The target was an ABM domain-containing protein from an Actinomycetes bacterium.

Target sequence: MSEPIVFISHHRVKPGKAEELKPLIAEIWSAMKTEKPRTLMNLAYVNEEGTEVAFMHAFADIEAMQLHWQGADERAQQAYEYIEPIRFEIYGAAGEQIVGGMRAEAAGGGATLTLWSEFVGGFLRLAPG

Starting minibinder sequence: MSEALREAFRRARELLERYGIDDELAANFAGKGFYFYYLRTGAFPETKEEFLSIYREMVRARS

All structures and effects on binding described here came from computation, and none was measured experimentally.

The first design introduced Phe29Tyr, Arg40Lys and Ala61Gly into the binder, and the predicted effect on affinity was detrimental. Binder Phe29, in helix 2, had packed against target Ile98, Gly101 and Met102, while binder Arg40 had hydrogen-bonded to the backbone of target Ala107 and Gly108. The variant could not be placed reliably. A hydroxyl may have suited the nonpolar patch poorly, and lysine offered fewer hydrogen-bond donors. The starting sequence remained the baseline.

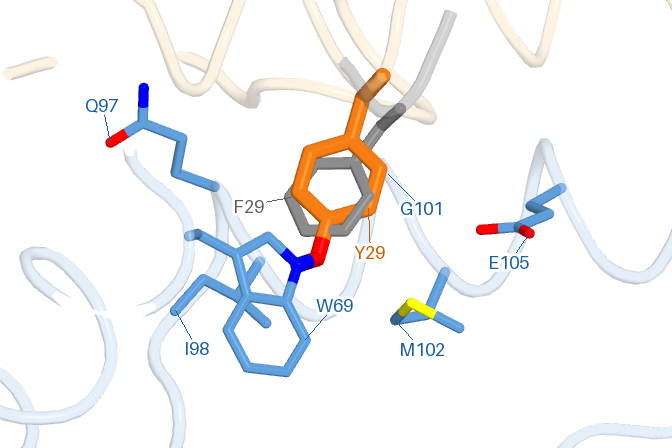
Phe29Tyr near target Ile98, Gly101 and Met102, with the old side chain gray, the new one orange and target residues blue. Each close-up shows one of several predicted models, with close polar atoms joined by dashes; only those that persist from model to model count as bonds in the text.

Given Phe9Leu, Gly33Ala and Phe51Tyr, the next design was expected to surpass the baseline in binding. In binder helix 1, Leu9 only grazed target Gln77, against which phenylalanine had packed. Binder Ala33 lightly touched target Ala104, Glu105 and Gly108, and position 51 stayed out of steady contact. Elsewhere, binder Lys32 lost its hydrogen bond to target Tyr80, and binder Arg60 approached the like-charged target Arg103. These contacts did not explain the gain, although alanine may have stabilized helix 2 better than glycine. All three replacements entered the baseline.

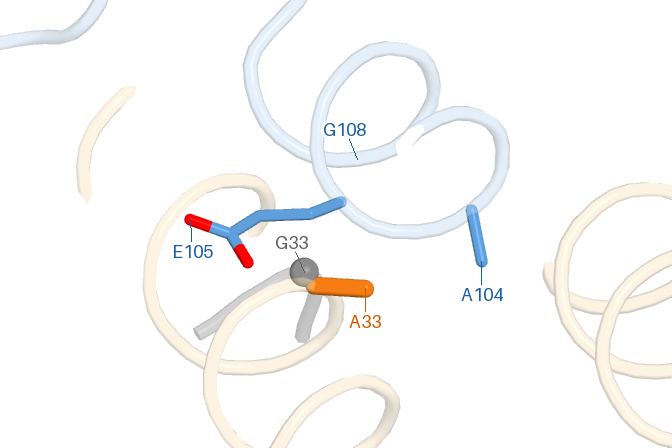
Gly33Ala beside target Ala104, Glu105 and Gly108.

What Asp23Asn, Tyr35Met and Phe36Tyr produced was much weaker predicted binding. Binder Asp23, in a loop, had hydrogen-bonded to target Gln97. Binder Tyr35 and Phe36 had both rested on target Tyr80, with Phe36 also reaching Pro85, Glu105 and Gly109. No dependable complex emerged, but losing one ring and adding a hydroxyl to its neighbor may have disturbed this aromatic cluster.

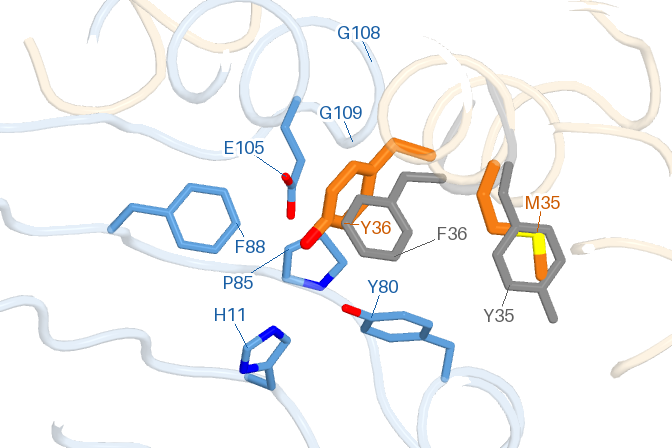
Phe36Tyr and Tyr35Met, overlaid on the earlier pose, near target Tyr80, Pro85 and Glu105.

Met1Tyr, Phe29Asn and Phe36Ile together seemed to diminish predicted affinity sharply. Binder Met1 had lain against target Glu74 and Gln77, and binder Phe29 had covered target Trp69, Ile98, Gly101 and Met102. The new arrangement was uncertain. A small polar amide at 29 and a branched side chain at 36 probably could not fill the space left by two flat rings.

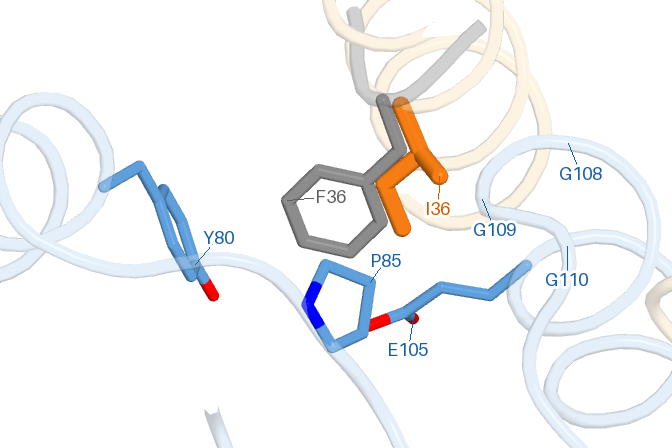
Phe36Ile, superimposed on the earlier pose, with target Tyr80, Pro85 and Gly109.

Another design combined Lys32Arg, Ala33Leu and Leu39Phe, which greatly worsened modelled binding. Binder Lys32 had packed on target Tyr80 and formed a salt bridge with target Glu105, whereas binder Ala33 and Leu39 had made only glancing contacts. Since arginine kept the charge, crowding was a plausible cause, particularly where position 33 faced target Ala104 and Gly108. No trustworthy structure was available to check this.

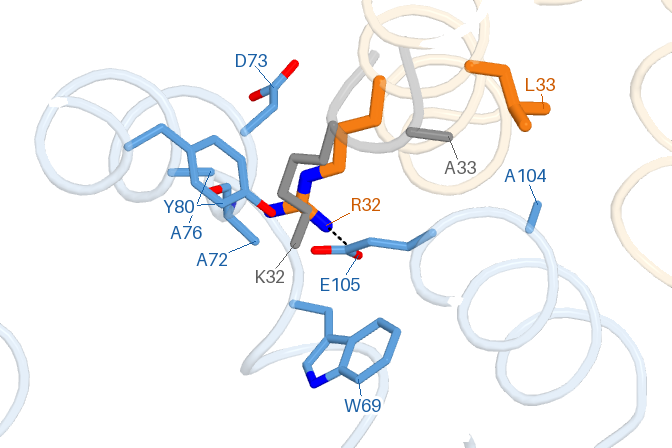
Lys32Arg and Ala33Leu near target Tyr80, Ala104 and Glu105.

Against the target, the design bearing Met1Tyr, Leu25Tyr and Ala61His was predicted to perform worse than the baseline. Binder Leu25, early in helix 2, had fitted against target Gln66, Trp69 and Gln97. Binder Ala61, in the C-terminal loop, had sat on target Gln97 and Gly100. Rings may have been too bulky for these sites, though their placement was unresolved.

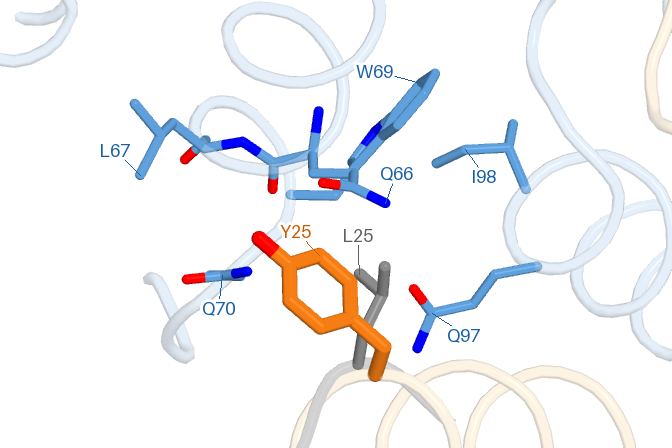
Leu25Tyr, laid onto the earlier pose, beside target Gln66, Trp69 and Gln97.

For Phe29Ile, Arg40His and Ala61Lys, the computed effect on affinity was unfavorable. Binder Arg40 had lain along target Gly109 and Gly110 and hydrogen-bonded to the Gly108 backbone, which the shorter histidine might not have reached. Isoleucine kept position 29 nonpolar, hinting that shape also mattered there. Both explanations were tentative, as the binder found no convincing orientation.

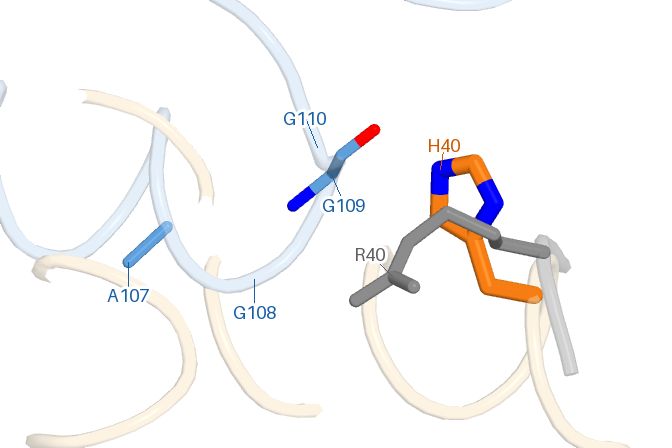
Arg40His, overlaid on the earlier pose, with target Gly108, Gly109 and Gly110.

With Ser2His, Phe36Tyr and Ser63Met, the design was expected to fall short of the baseline. Binder Ser2 had packed on target Glu81 and made a backbone hydrogen bond to it, while the terminal Ser63 had hardly touched the target. The complex was poorly defined. The recurrence of Phe36Tyr suggested that a hydroxyl was hard to accommodate near target Tyr80 and Pro85, but the terminal replacements could also have contributed.

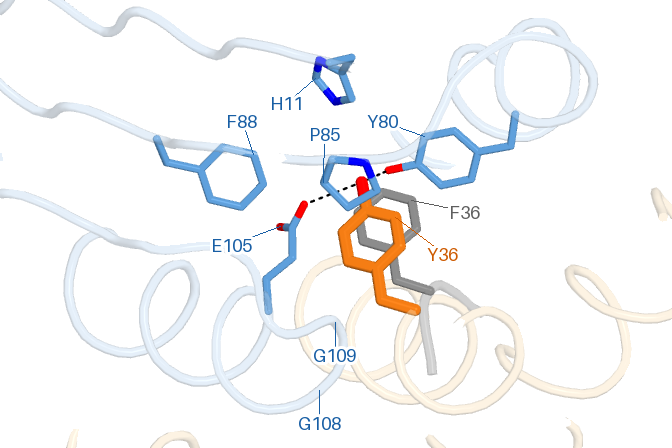
Phe36Tyr among target Tyr80, Pro85, Phe88 and Glu105.

Ser2Arg, Leu25Met and Arg40Lys produced weaker predicted binding. Arginine at binder position 2 might have paired with target Glu81, but no reliable model supported this. Flexible methionine may have fitted target Trp69 less snugly than leucine. Lysine at 40 preserved the charge, suggesting that arginine's reach and hydrogen bonding to the target backbone could matter more than charge alone.

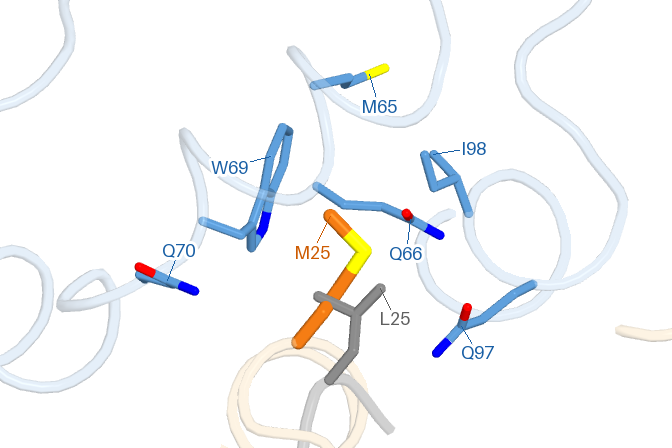
Leu25Met near target Gln66, Trp69 and Gln97.

Phe29Asn, Lys32Val and Phe36Ile appeared to reduce computed affinity severely. The three binder positions lay on one face of helix 2, and each original side chain had packed against the target helix bearing Gly101 and Glu105. Valine could not reproduce the salt bridge to target Glu105. Shrinking all three probably removed much of the complementary surface, and the binding geometry became uncertain.

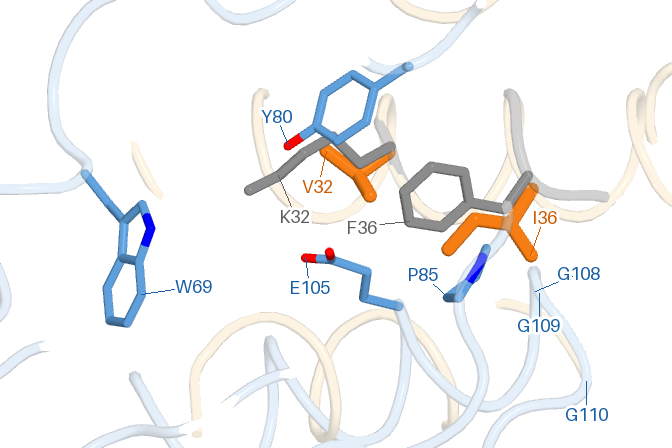
Phe36Ile and Lys32Val, superimposed on the earlier pose, with target Tyr80, Pro85 and Glu105.

The following design carried Phe29Ser, Arg60Lys and Ala61Gly, which worsened predicted binding. Lysine at binder position 60 retained the positive charge that had lain near target Arg103. Serine presumably left target Trp69, Ile98 and Met102 poorly covered, and glycine removed the methyl group that had met target Gly100. The model was too uncertain to show new contacts.

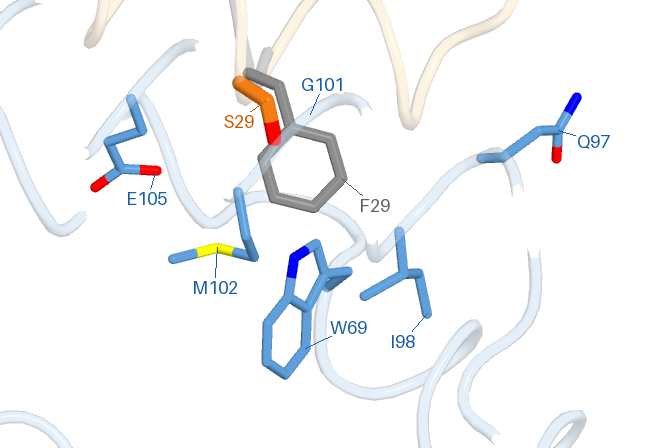
Phe29Ser facing target Trp69, Ile98 and Met102.

The design with Leu25Tyr, Phe36Thr and Tyr37Thr was predicted to perform far worse against the target than the baseline. Binder Tyr37 had packed on target Gly108 and shared a backbone-to-backbone hydrogen bond with it. Threonine could in principle keep that bond, but two adjacent β-branched residues may have weakened helix 2 while removing aromatic surface. Tyr25 again added bulk, and no credible docking resulted.

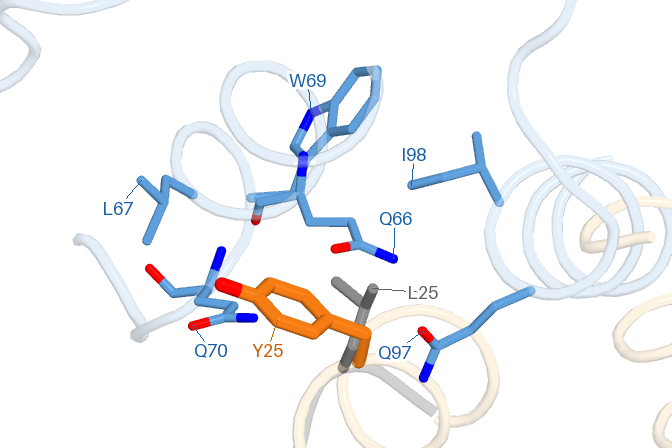
Leu25Tyr, laid onto the earlier pose, near target Gln66, Trp69 and Ile98.

The expected effect of Phe29Arg, Lys32Ala and Glu57Gln on affinity was strongly detrimental. Binder Glu57, in helix 3, had packed on target Gly100, Arg103 and Ala104, and glutamine removed a charge complementary to Arg103. Alanine at 32 could not pair with target Glu105, and arginine at 29 would have brought charge to a nonpolar patch. Any of these might explain the loss, and the pose remained undetermined.

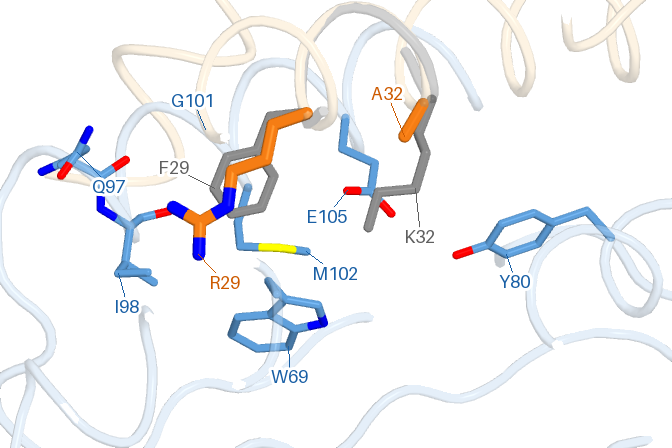
Phe29Arg and Lys32Ala, overlaid on the earlier pose, with target Trp69, Met102 and Glu105.

Given Asp23Tyr, Ile54Val and Ala61Tyr, the design was predicted to bind less well than the baseline. Tyrosine replaced the binder carboxylate that had hydrogen-bonded to target Gln97, while binder Ile54 had only brushed target Ala104. No firm placement was obtained. Designs with glycine, histidine, lysine or tyrosine at 61 had all fared worse, consistent with alanine fitting closely against target Gly100 in this baseline.

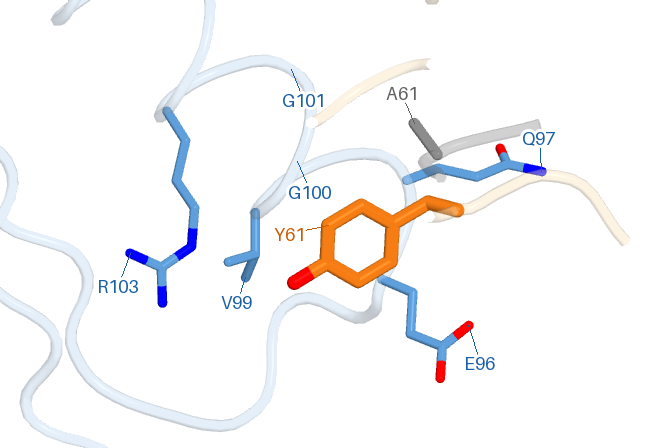
Ala61Tyr beside target Gln97, Gly100 and Arg103.

What Asn28Met, Phe36Tyr and Arg40Leu yielded was weaker modelled binding. Binder Asn28 and Arg40 had hydrogen-bonded to the target backbone at Trp69 and Gly108, respectively. Nonpolar side chains could not supply such bonds, so helix 2 may have lost an anchor toward each end. Phe36Tyr added a further possible liability, and the binder's position was unclear.

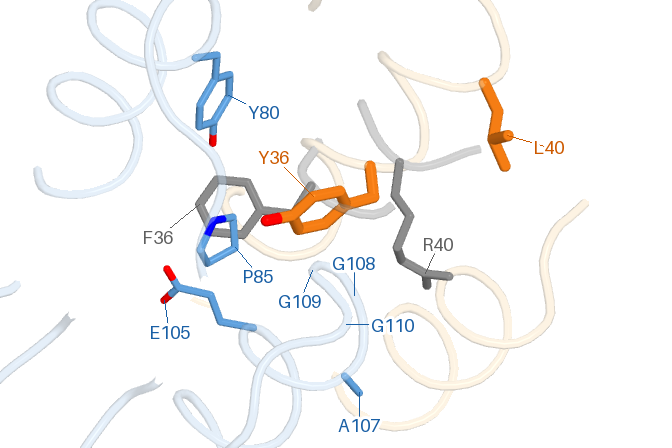
Phe36Tyr and Arg40Leu near target Tyr80, Pro85 and Gly108.

Leu9Ile, Ala26Asp and Tyr37Arg seemed to enhance predicted affinity greatly. Binder Ile9 packed on target Gln77, which leucine had only skimmed. Binder Asp26 hydrogen-bonded to target Gln97, where alanine had made no steady contact, plausibly because a carboxylate readily accepts a bond from an amide. Binder Arg37 kept the backbone bond to target Gly108 without tyrosine's packing. The pose also shifted: binder Leu5 moved from target Gln77 to Tyr80 and Glu81, binder Glu24 met target Gln70, and binder Lys32 and Tyr35 left Tyr80. The gain could not be assigned to one replacement, and all three were retained.

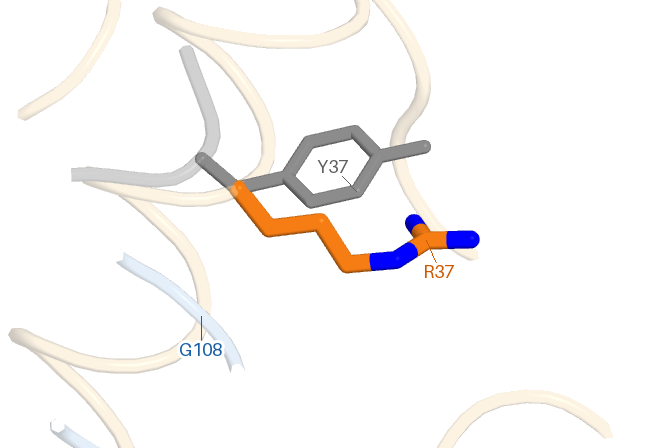
Tyr37Arg beside target Gly108.

This design was the best overall, with a confidently modelled interface and much stronger predicted binding than the start. It carried Phe9Ile, Ala26Asp, Gly33Ala, Tyr37Arg and Phe51Tyr.

Final sequence: MSEALREAIRRARELLERYGIDDELDANFAGKAFYFRYLRTGAFPETKEEYLSIYREMVRARS

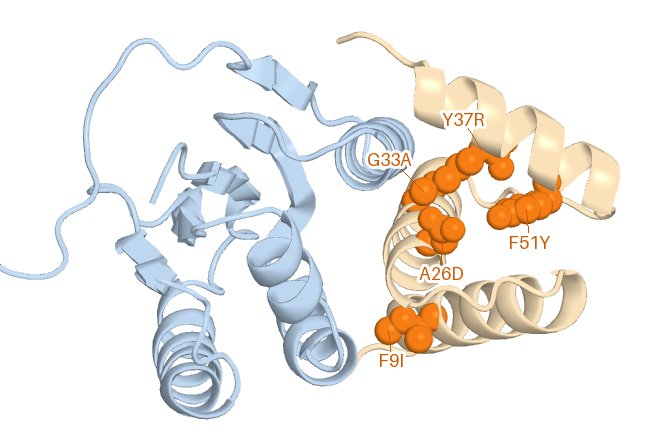
The whole final complex, with the target pale blue, the binder pale orange and side chains differing from the start as orange spheres.

Because replacements were always made in groups, preferences at single positions remained inferences. The predictions favored an interface carried by binder helix 2, with Phe29 on target Trp69, Ile98, Gly101 and Met102, and Phe36 on target Tyr80, Pro85 and Gly109. Around these rings, they favored leucine at 25, a long positive lysine at 32 beside target Glu105, and a small alanine at 33. Polar contacts flanked this core: binder Asp23 and Asp26 bonded to target Gln97, while the Arg40 side chain and the backbone at 37 engaged target Gly108. Isoleucine at binder position 9 added packing on target Gln77. The predictions disfavored designs that replaced either central phenylalanine, even with tyrosine, shortened Lys32 or Arg40, or added bulk at 25, 33 or 61.